The target is a bacterial polymer-forming cytoskeletal protein: MSEGNPKGNLFVGAGVTANGTMTAPGLIVIDGAVDGVLNASAIDITRNGIVKGETTATNIRVAGQLMNTSTAHQSLLIEATGEVTGDITYGDLEIQKGGNISGTIISTPPKR

The starting binder is a nanobody, numbered sequentially along its chain: EVQLVESGGGLVQAGGSLRLSCVASGITLENLILAWYRQPPGNERDWVATIVEEDEFYADSVKGRFTVSRDNAKNTLYLQMNSLEPEDTATYYCWDMDNRIWGQGTLVTVSS

A model of the two together, with the target as the first chain:
């Protein structure tokens, strides 16, 4: 339960390639390439973003590529340009026309 | 009903400035993850800027020229666009990531 402290956020910009484990209590925006582990409250993978490894957040929006293992505890939104592949777990799923999801897909409705 | 309504678009010459507004109704914008996206003619929607709490993130193509801000008293998200270029021509959308709501868009045309 947070009180008065700002959340930490992370931005991986275009042209950046990052490897490792990145944890942010707030938002991670990926406009570059990540190979590793992402943990955040929200993750926004833009059209330029490429993520592989293990991605976990409450809400995930994907307009780029998200590969290997991903968990969106509440919502996964796949935009028209988005591709999500691998082992995928979500609460709610929304896919825009043109988006793609494939692999092992498990729906776990969010707790109230 | 939750709505986001953009305004402030128009025709402007290269080098000019515009300020876009996104007024929310049915929700309070404070503490939300809010973003601007744009869709150039004939292309897919691209990320422009995101604001969460006091942190701002920008796409490389607009960094230093565009500023995102929020006025909680007016329940309004802003995008100040300076040094506009013809490549900035697009329909601009505001996005509420928490509630997964898009606005209807406002057209910005930058003439050379």
């Amino acid at each position: 339960m947070s009180e008065g402290n700002p959340k930490g956020n992370l931005f991986v910009g275009a042209g950046v390639t990052a490897n490792g484990t990145m944890t942010a209590p707030g938002l991670i925006v990926i406009d570059g390439a990540v190979d590793g582990v992402l943990n955040a409250s929200a993750i926004d993978i833009t059209r330029n973003g490429i993520v592989k490894g293990e991605t976990t957040a409450t809400n995930i929006r994907v307009a780029g590529q998200l590969m290997n293992t991903s968990t969106a505890h509440q919502s996964l939104l796949i935009e028209a340009t988005g591709e999500v592949t691998g082992d995928i777990t979500y609460g709610d799923l929304e896919i825009q026309k043109g988006g793609n999801i494939s692999g092992t897909i498990i729906s776990t409705p969010p707790k109230r | 009903e939750v709505q986001l309504v953009e305004s402030g678009g128009g025709l402007v010459q290269a080098g000019g400035s515009l300020r876009l507004s996104c007024v929310a109704s049915g929700i309070t914008l404070e503490n939300l993850i809010l973003a601007w996206y744009r869709q150039p003619p004939g292309n897919e929607r691209d990320w422009v800027a995101t604001i969460v709490e006091e942190d701002e993130f920008y796409a490389d193509s607009v960094k230093g020229r565009f500023t995102v801000s929020r006025d909680n008293a007016k329940n309004t998200l802003y995008l100040q666009m300076n040094s506009l270029e013809p490549e900035d021509t697009a329909t601009y959308y505001c996005w509420d990531m928490d509630n997964r709501i898009w606005g209807q868009g406002t057209l910005v045309t930058v003439s050379s």

All structures and outcomes here reflect a prediction model's view of the interface, and none was measured in a laboratory.

## Step 1: Glu30 to Arg

Changing the binder's Glu30, in CDR1, to Arg left the score about the same. Neither side chain made steady contact with the target, which probably explains why even a charge reversal mattered so little. The starting design remained the best design so far.

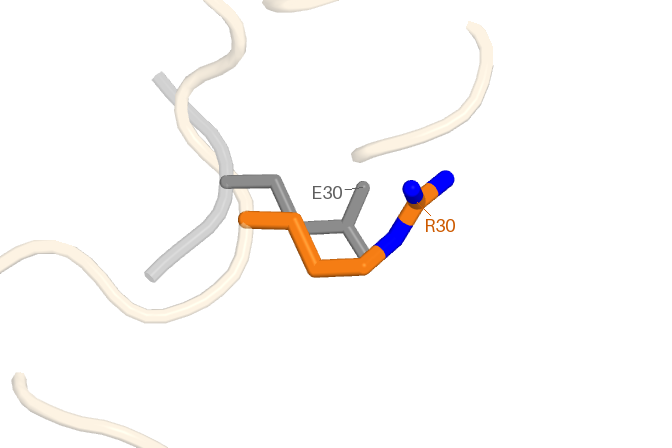
Glu30 to Arg, with the old side chain gray and the new one orange; target residues, blue in these close-ups, are too distant to appear here. Each close-up shows one of several predicted models, with close polar atoms joined by dashes; the text follows the consensus of the predictions, so the two can differ.

## Step 2: Met97 to Tyr

Replacing Met97 in CDR3 with Tyr was predicted to weaken binding. The flexible Met had packed against the target's Ala42 and Asn59. With Tyr, the model could not place the binder confidently, so there were no reliable new contacts to explain the loss. Met stayed.

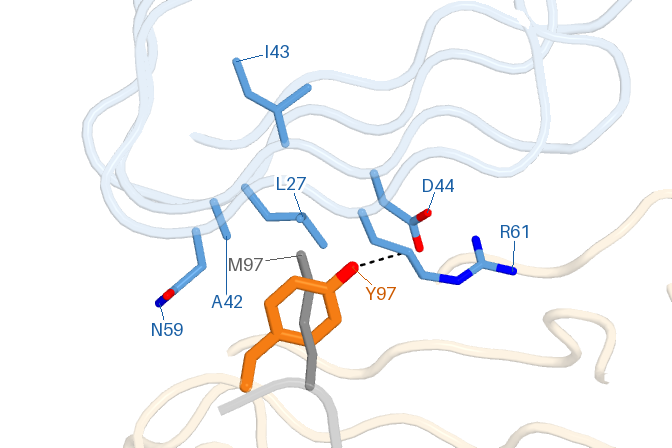
Met97 to Tyr, near target residues including Ala42, Asp44, Asn59 and Arg61.

## Step 3: Arg100 to Asp

The substitution of Arg100 to Asp, also in CDR3, was inferior by the score. Arg had rested against the target's Ser75, whereas the Asp variant had no dependable docked position. Asp is much shorter and oppositely charged, and this step could not separate those two effects. Arg was retained.

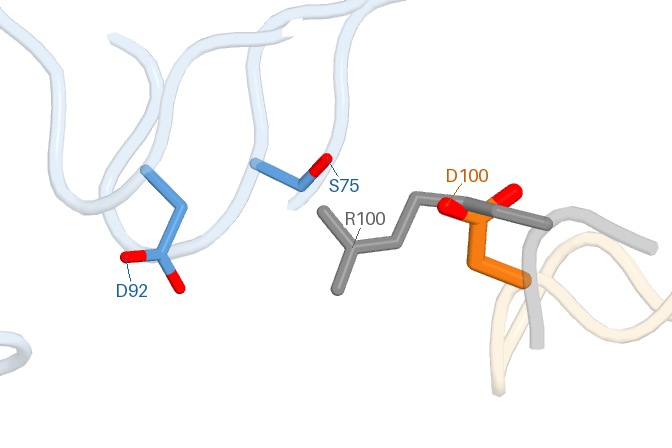
Arg100 to Asp, with the target's Ser75 and Asp92.

## Step 4: Phe57 to Tyr

Changing Phe57 in CDR2 to Tyr was predicted to impair binding. Phe had lain against the target's Asn9, Phe11 and Leu27, a largely hydrophobic patch. The variant's placement was uncertain, but the added hydroxyl may have been unwelcome there, since burying a polar group without a partner is costly. Phe was kept.

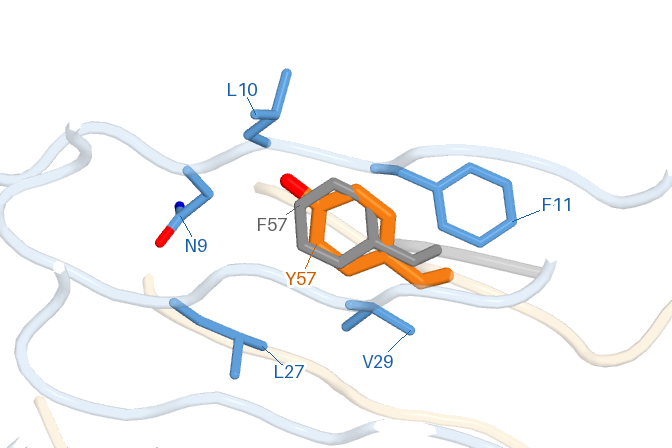
Phe57 to Tyr, beside the target's Asn9, Leu10, Phe11, Leu27 and Val29.

## Step 5: Ile33 to Val

Shortening Ile33 in CDR1 to Val gave a design that was inferior by the score. Ile had touched the target's Leu27, and with Val no trustworthy complex emerged. Having one carbon fewer, Val may have fallen short of that hydrophobic partner. The starting design still stood.

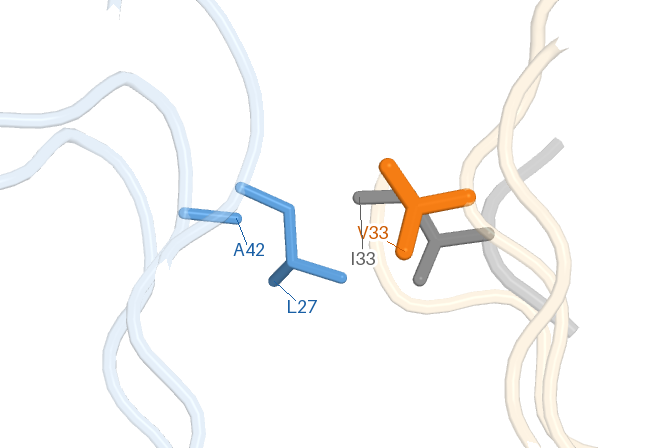
Ile33 to Val, with the target's Leu27 and Ala42.

## Step 6: Glu53 to Asn

The substitution of Glu53 to Asn in CDR2 was predicted to strengthen binding. Glu had simply packed against the target's Lys7. Asn kept that contact and hydrogen-bonded to the target's Asn5, including its backbone, and Asn9. The binder's Ile33 also reached Asn5. An amide can both donate and accept hydrogen bonds, which plausibly suited this polar loop in this design. Asn53 was carried forward.

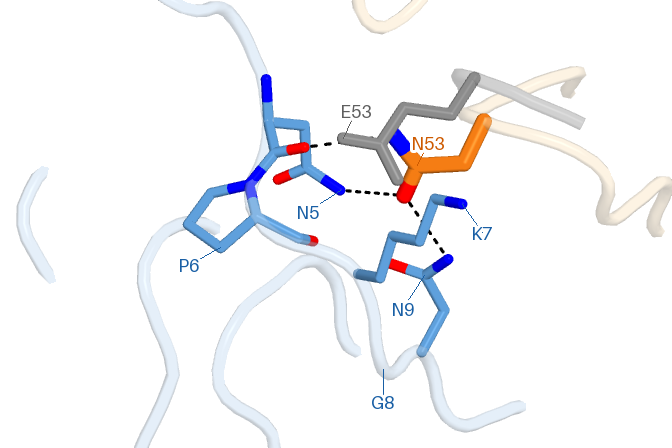
Glu53 to Asn, along the target's Asn5 to Asn9.

## Step 7: Met97 to Trp

With Met97 changed to Trp, the design was superior by the score. In the best design so far, Met had touched only the target's Ala42. Trp spread over Ala42, Ile43, Asp44, Asn59, Ile60 and Arg61, and its backbone hydrogen-bonded to Asn59. Elsewhere, the binder's Thr50 and Phe57 gained contact with the target's Leu27, while several contacts lapsed, including the hydrogen bond from the binder's Tyr37 to Arg61.

The broad indole ring seemed well suited to lying across these strands. Tyr had fared poorly here in the starting design, so an aromatic ring alone was apparently not enough. Trp97 was adopted.

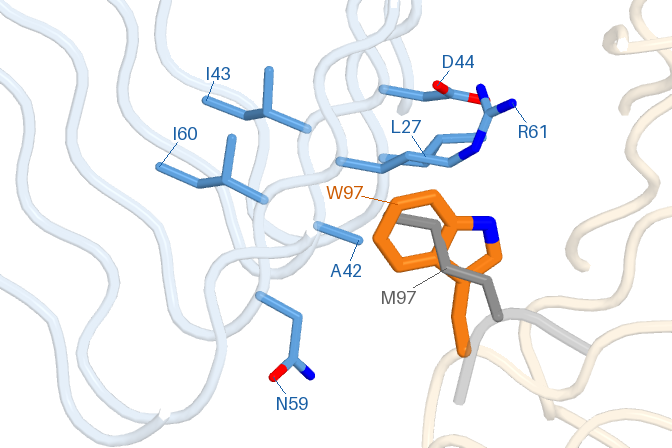
Met97 to Trp, against the target's Leu27, Ala42 to Asp44 and Asn59 to Arg61.

## Step 8: Val52 to Ile

Enlarging Val52 in CDR2 to Ile was predicted to weaken binding. Val had contacted the target's Asn9 and Leu27, but Ile retained only Asn9. The extra carbon may have forced a less favorable fit, a reminder that a bigger side chain can end up touching less. Val stayed.

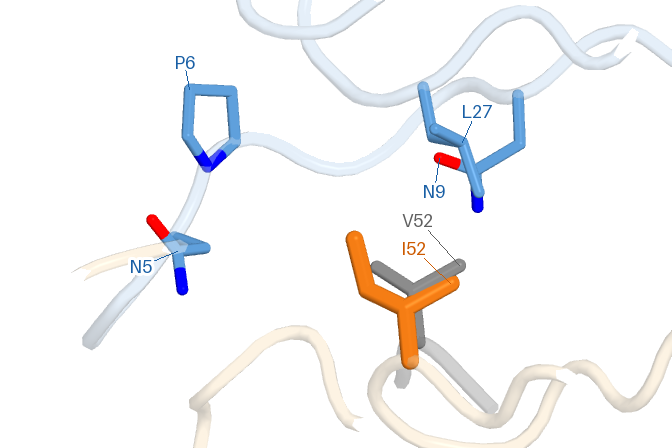
Val52 to Ile, with the target's Asn5, Pro6, Asn9 and Leu27.

## Step 9: Asp55 to Asn

Exchanging Asp55 in CDR2 for Asn proved inferior by the score. Asp had hydrogen-bonded to the target's Asn9, which the new amide only grazed. The binder also lost Phe57's contact with Leu27 and Trp97's backbone bond to Asn59. The two side chains have similar shapes, so the stronger hydrogen-bond acceptor, the carboxylate, probably made the difference. Asp was retained.

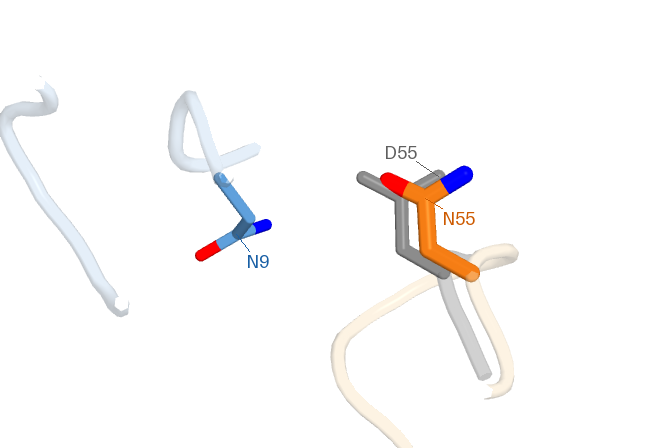
Asp55 to Asn, next to the target's Asn9.

## Step 10: Ile33 to Met

Substituting Met for Ile33 was predicted to improve binding. Where Ile had met only the target's Leu27, Met also reached Gly26 and Ala42. The binder's Trp97 gained contact with Leu27 as Phe57 lost it. The target's Lys7 formed a salt bridge with the binder's Asp98 and a backbone hydrogen bond with Asn53. Together with the Val result, this suggested that position 33 benefited from hydrophobic reach. Met33 joined the best design so far.

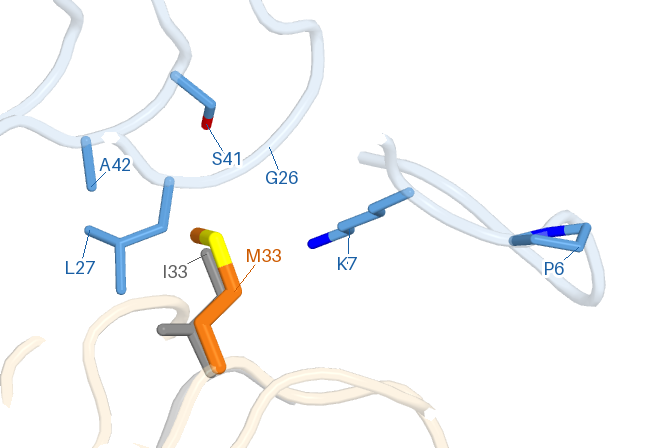
Ile33 to Met, near target residues including Gly26, Leu27 and Ala42.

## Step 11: Arg100 to Leu

Turning Arg100 into Leu made the design superior by the score. By now, Arg packed against the target's Asn59 and hydrogen-bonded to Gln74. Leu packed against both, giving up that hydrogen bond, and the binder's Asn53 lost its bond to the Lys7 backbone. Positive charge was evidently dispensable, and a compact nonpolar side chain may have covered this spot at a lower cost in displaced water. Leu100 was kept.

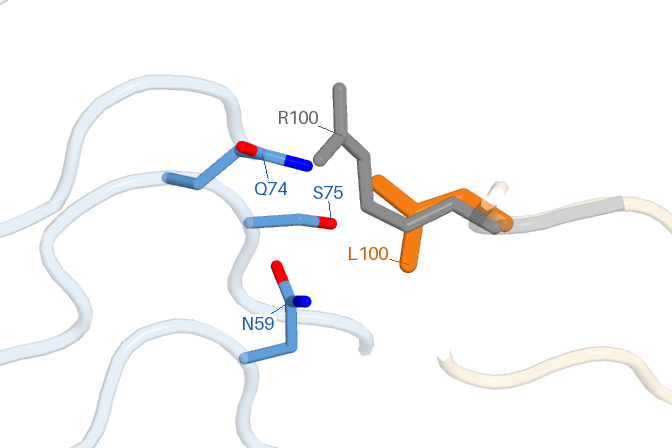
Arg100 to Leu, with the target's Asn59, Gln74 and Ser75.

## Step 12: Trp97 to Met

Returning Trp97 to Met was predicted to weaken binding greatly. Trp had covered the target's Leu27, Ala42, Asp44, Asn59 and Arg61. Met packed only against Leu27 and Asp44, with a backbone hydrogen bond to Asn59. The binder's Met33, Thr50 and Phe57 also lost contacts, and gains by Tyr37 and Trp95 did not compensate. The large ring appeared to support the surrounding interface, and it stayed.

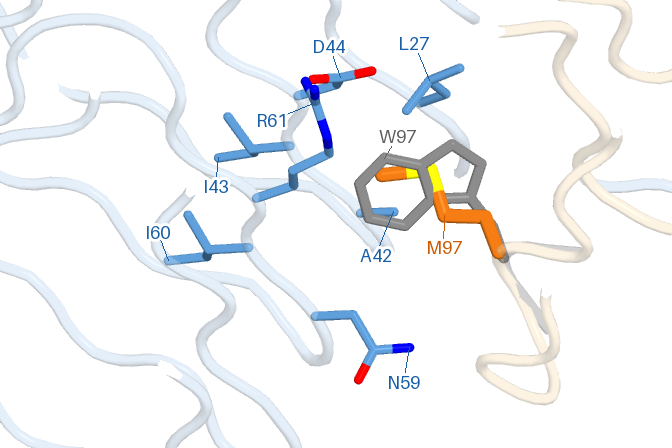
Trp97 to Met, with target residues including Leu27, Ala42, Asp44, Asn59 and Arg61.

## Step 13: Phe57 to Tyr

Tried in the current background, Phe57 to Tyr was again inferior by the score. Phe had packed against the target's Asn9, Leu10 and Phe11, while Tyr missed Leu10 and gained no hydrogen bond. That fitted the idea of a hydroxyl with no useful partner. Phe remained.

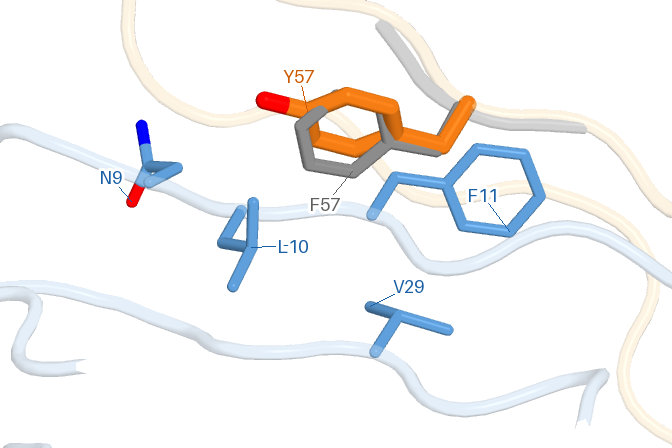
Phe57 to Tyr, beside the target's Asn9, Leu10, Phe11 and Val29.

## Step 14: Asn53 to Trp

Replacing Asn53 with Trp left predicted binding essentially unchanged. By this stage, Asn only brushed the target's Asn5 and Pro6. Trp lay against Lys7, Gly8, Asn9 and Gly26, while the binder's Phe57 lost contact with Leu10. Extra packing on this probably flexible loop brought no net benefit, so Asn stayed.

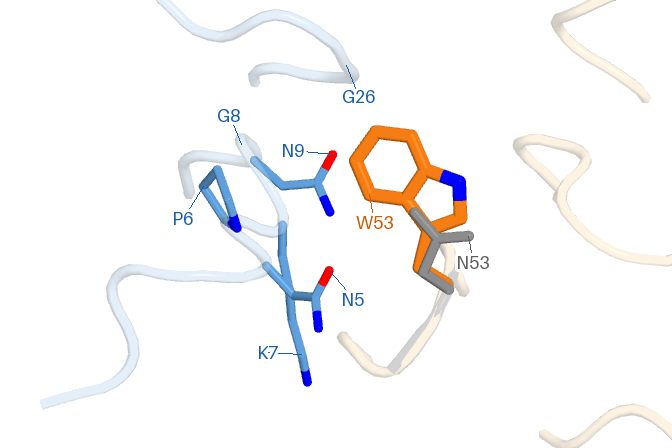
Asn53 to Trp, along the target's Asn5 to Asn9 and Gly26.

## Step 15: Asn53 to Glu

Restoring Glu in place of Asn53 made no real difference to the score. Instead of Asn's faint contacts, Glu packed against the target's Pro6 and Lys7 and hydrogen-bonded to the Lys7 backbone. Asn's earlier advantage thus seemed to depend on the background, since its hydrogen bonds had disappeared as other positions changed. The best design so far kept Asn.

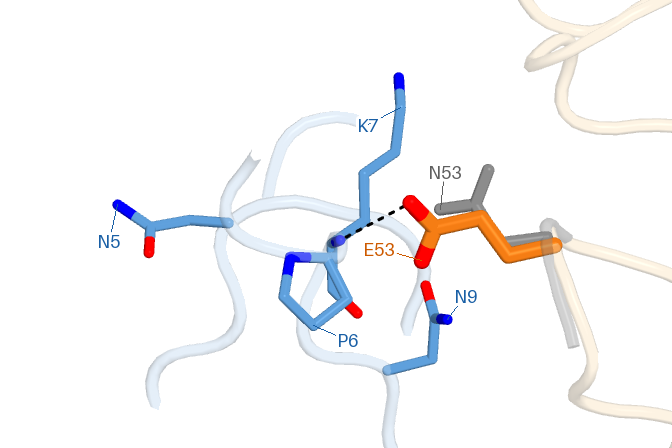
Asn53 to Glu, with the target's Asn5, Pro6, Lys7 and Asn9.

## Step 16: Leu100 to Ser

Changing Leu100 to Ser was predicted to impair binding severely. Leu had packed against the target's Asn59 and Gln74, whereas Ser scarcely reached Asn59. The binder's Phe57 also lost Leu10. As with Asp earlier, a short polar side chain apparently could not cover this site. Leu was retained.

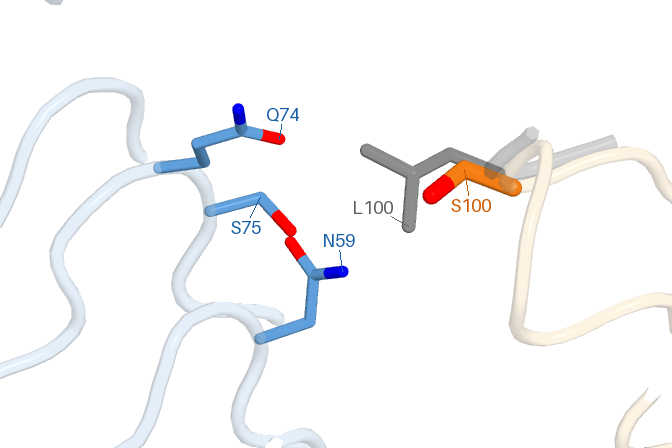
Leu100 to Ser, with the target's Asn59, Gln74 and Ser75.

## The final design and what the target favors

The best design overall came from step 11 and combined Ile33 to Met, Glu53 to Asn, Met97 to Trp and Arg100 to Leu. It was far superior to the start by the score, and its interface was predicted with confidence.

Its sequence was: EVQLVESGGGLVQAGGSLRLSCVASGITLENLMLAWYRQPPGNERDWVATIVNEDEFYADSVKGRFTVSRDNAKNTLYLQMNSLEPEDTATYYCWDWDNLIWGQGTLVTVSS

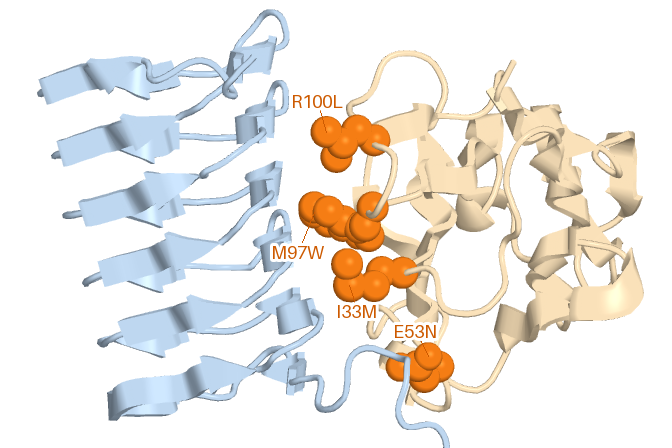
The final complex, with the target pale blue, the binder pale orange and the side chains that differ from the start as orange spheres.

The predictions favor broad packing across the target's strands. On the binder, that means Trp at 97, spanning the target's Leu27, Ala42, Asp44, Asn59 and Arg61; a long, flexible hydrophobic residue such as Met at 33, beside Leu27; and Leu at 100, against Asn59 and Gln74. Around the target's Asn9, they favor the binder's compact Val52, hydrogen-bonding Asp55 and nonpolar Phe57.

The binder's framework also contributed in the model, although it was never varied. Trp47 packed against a patch including the target's Phe11 and Val29, Tyr37 hydrogen-bonded to Asp44, and Arg45 and Asp46 formed salt bridges with Glu79 and Arg47, respectively.

Binder position 30 tolerated a charge reversal, and position 53 eventually accepted Asn, Glu or Trp about equally. The predictions argue against Val or Ile at 33, Ile at 52, Asn at 55, Tyr at 57, Met or Tyr at 97, and short polar residues at 100.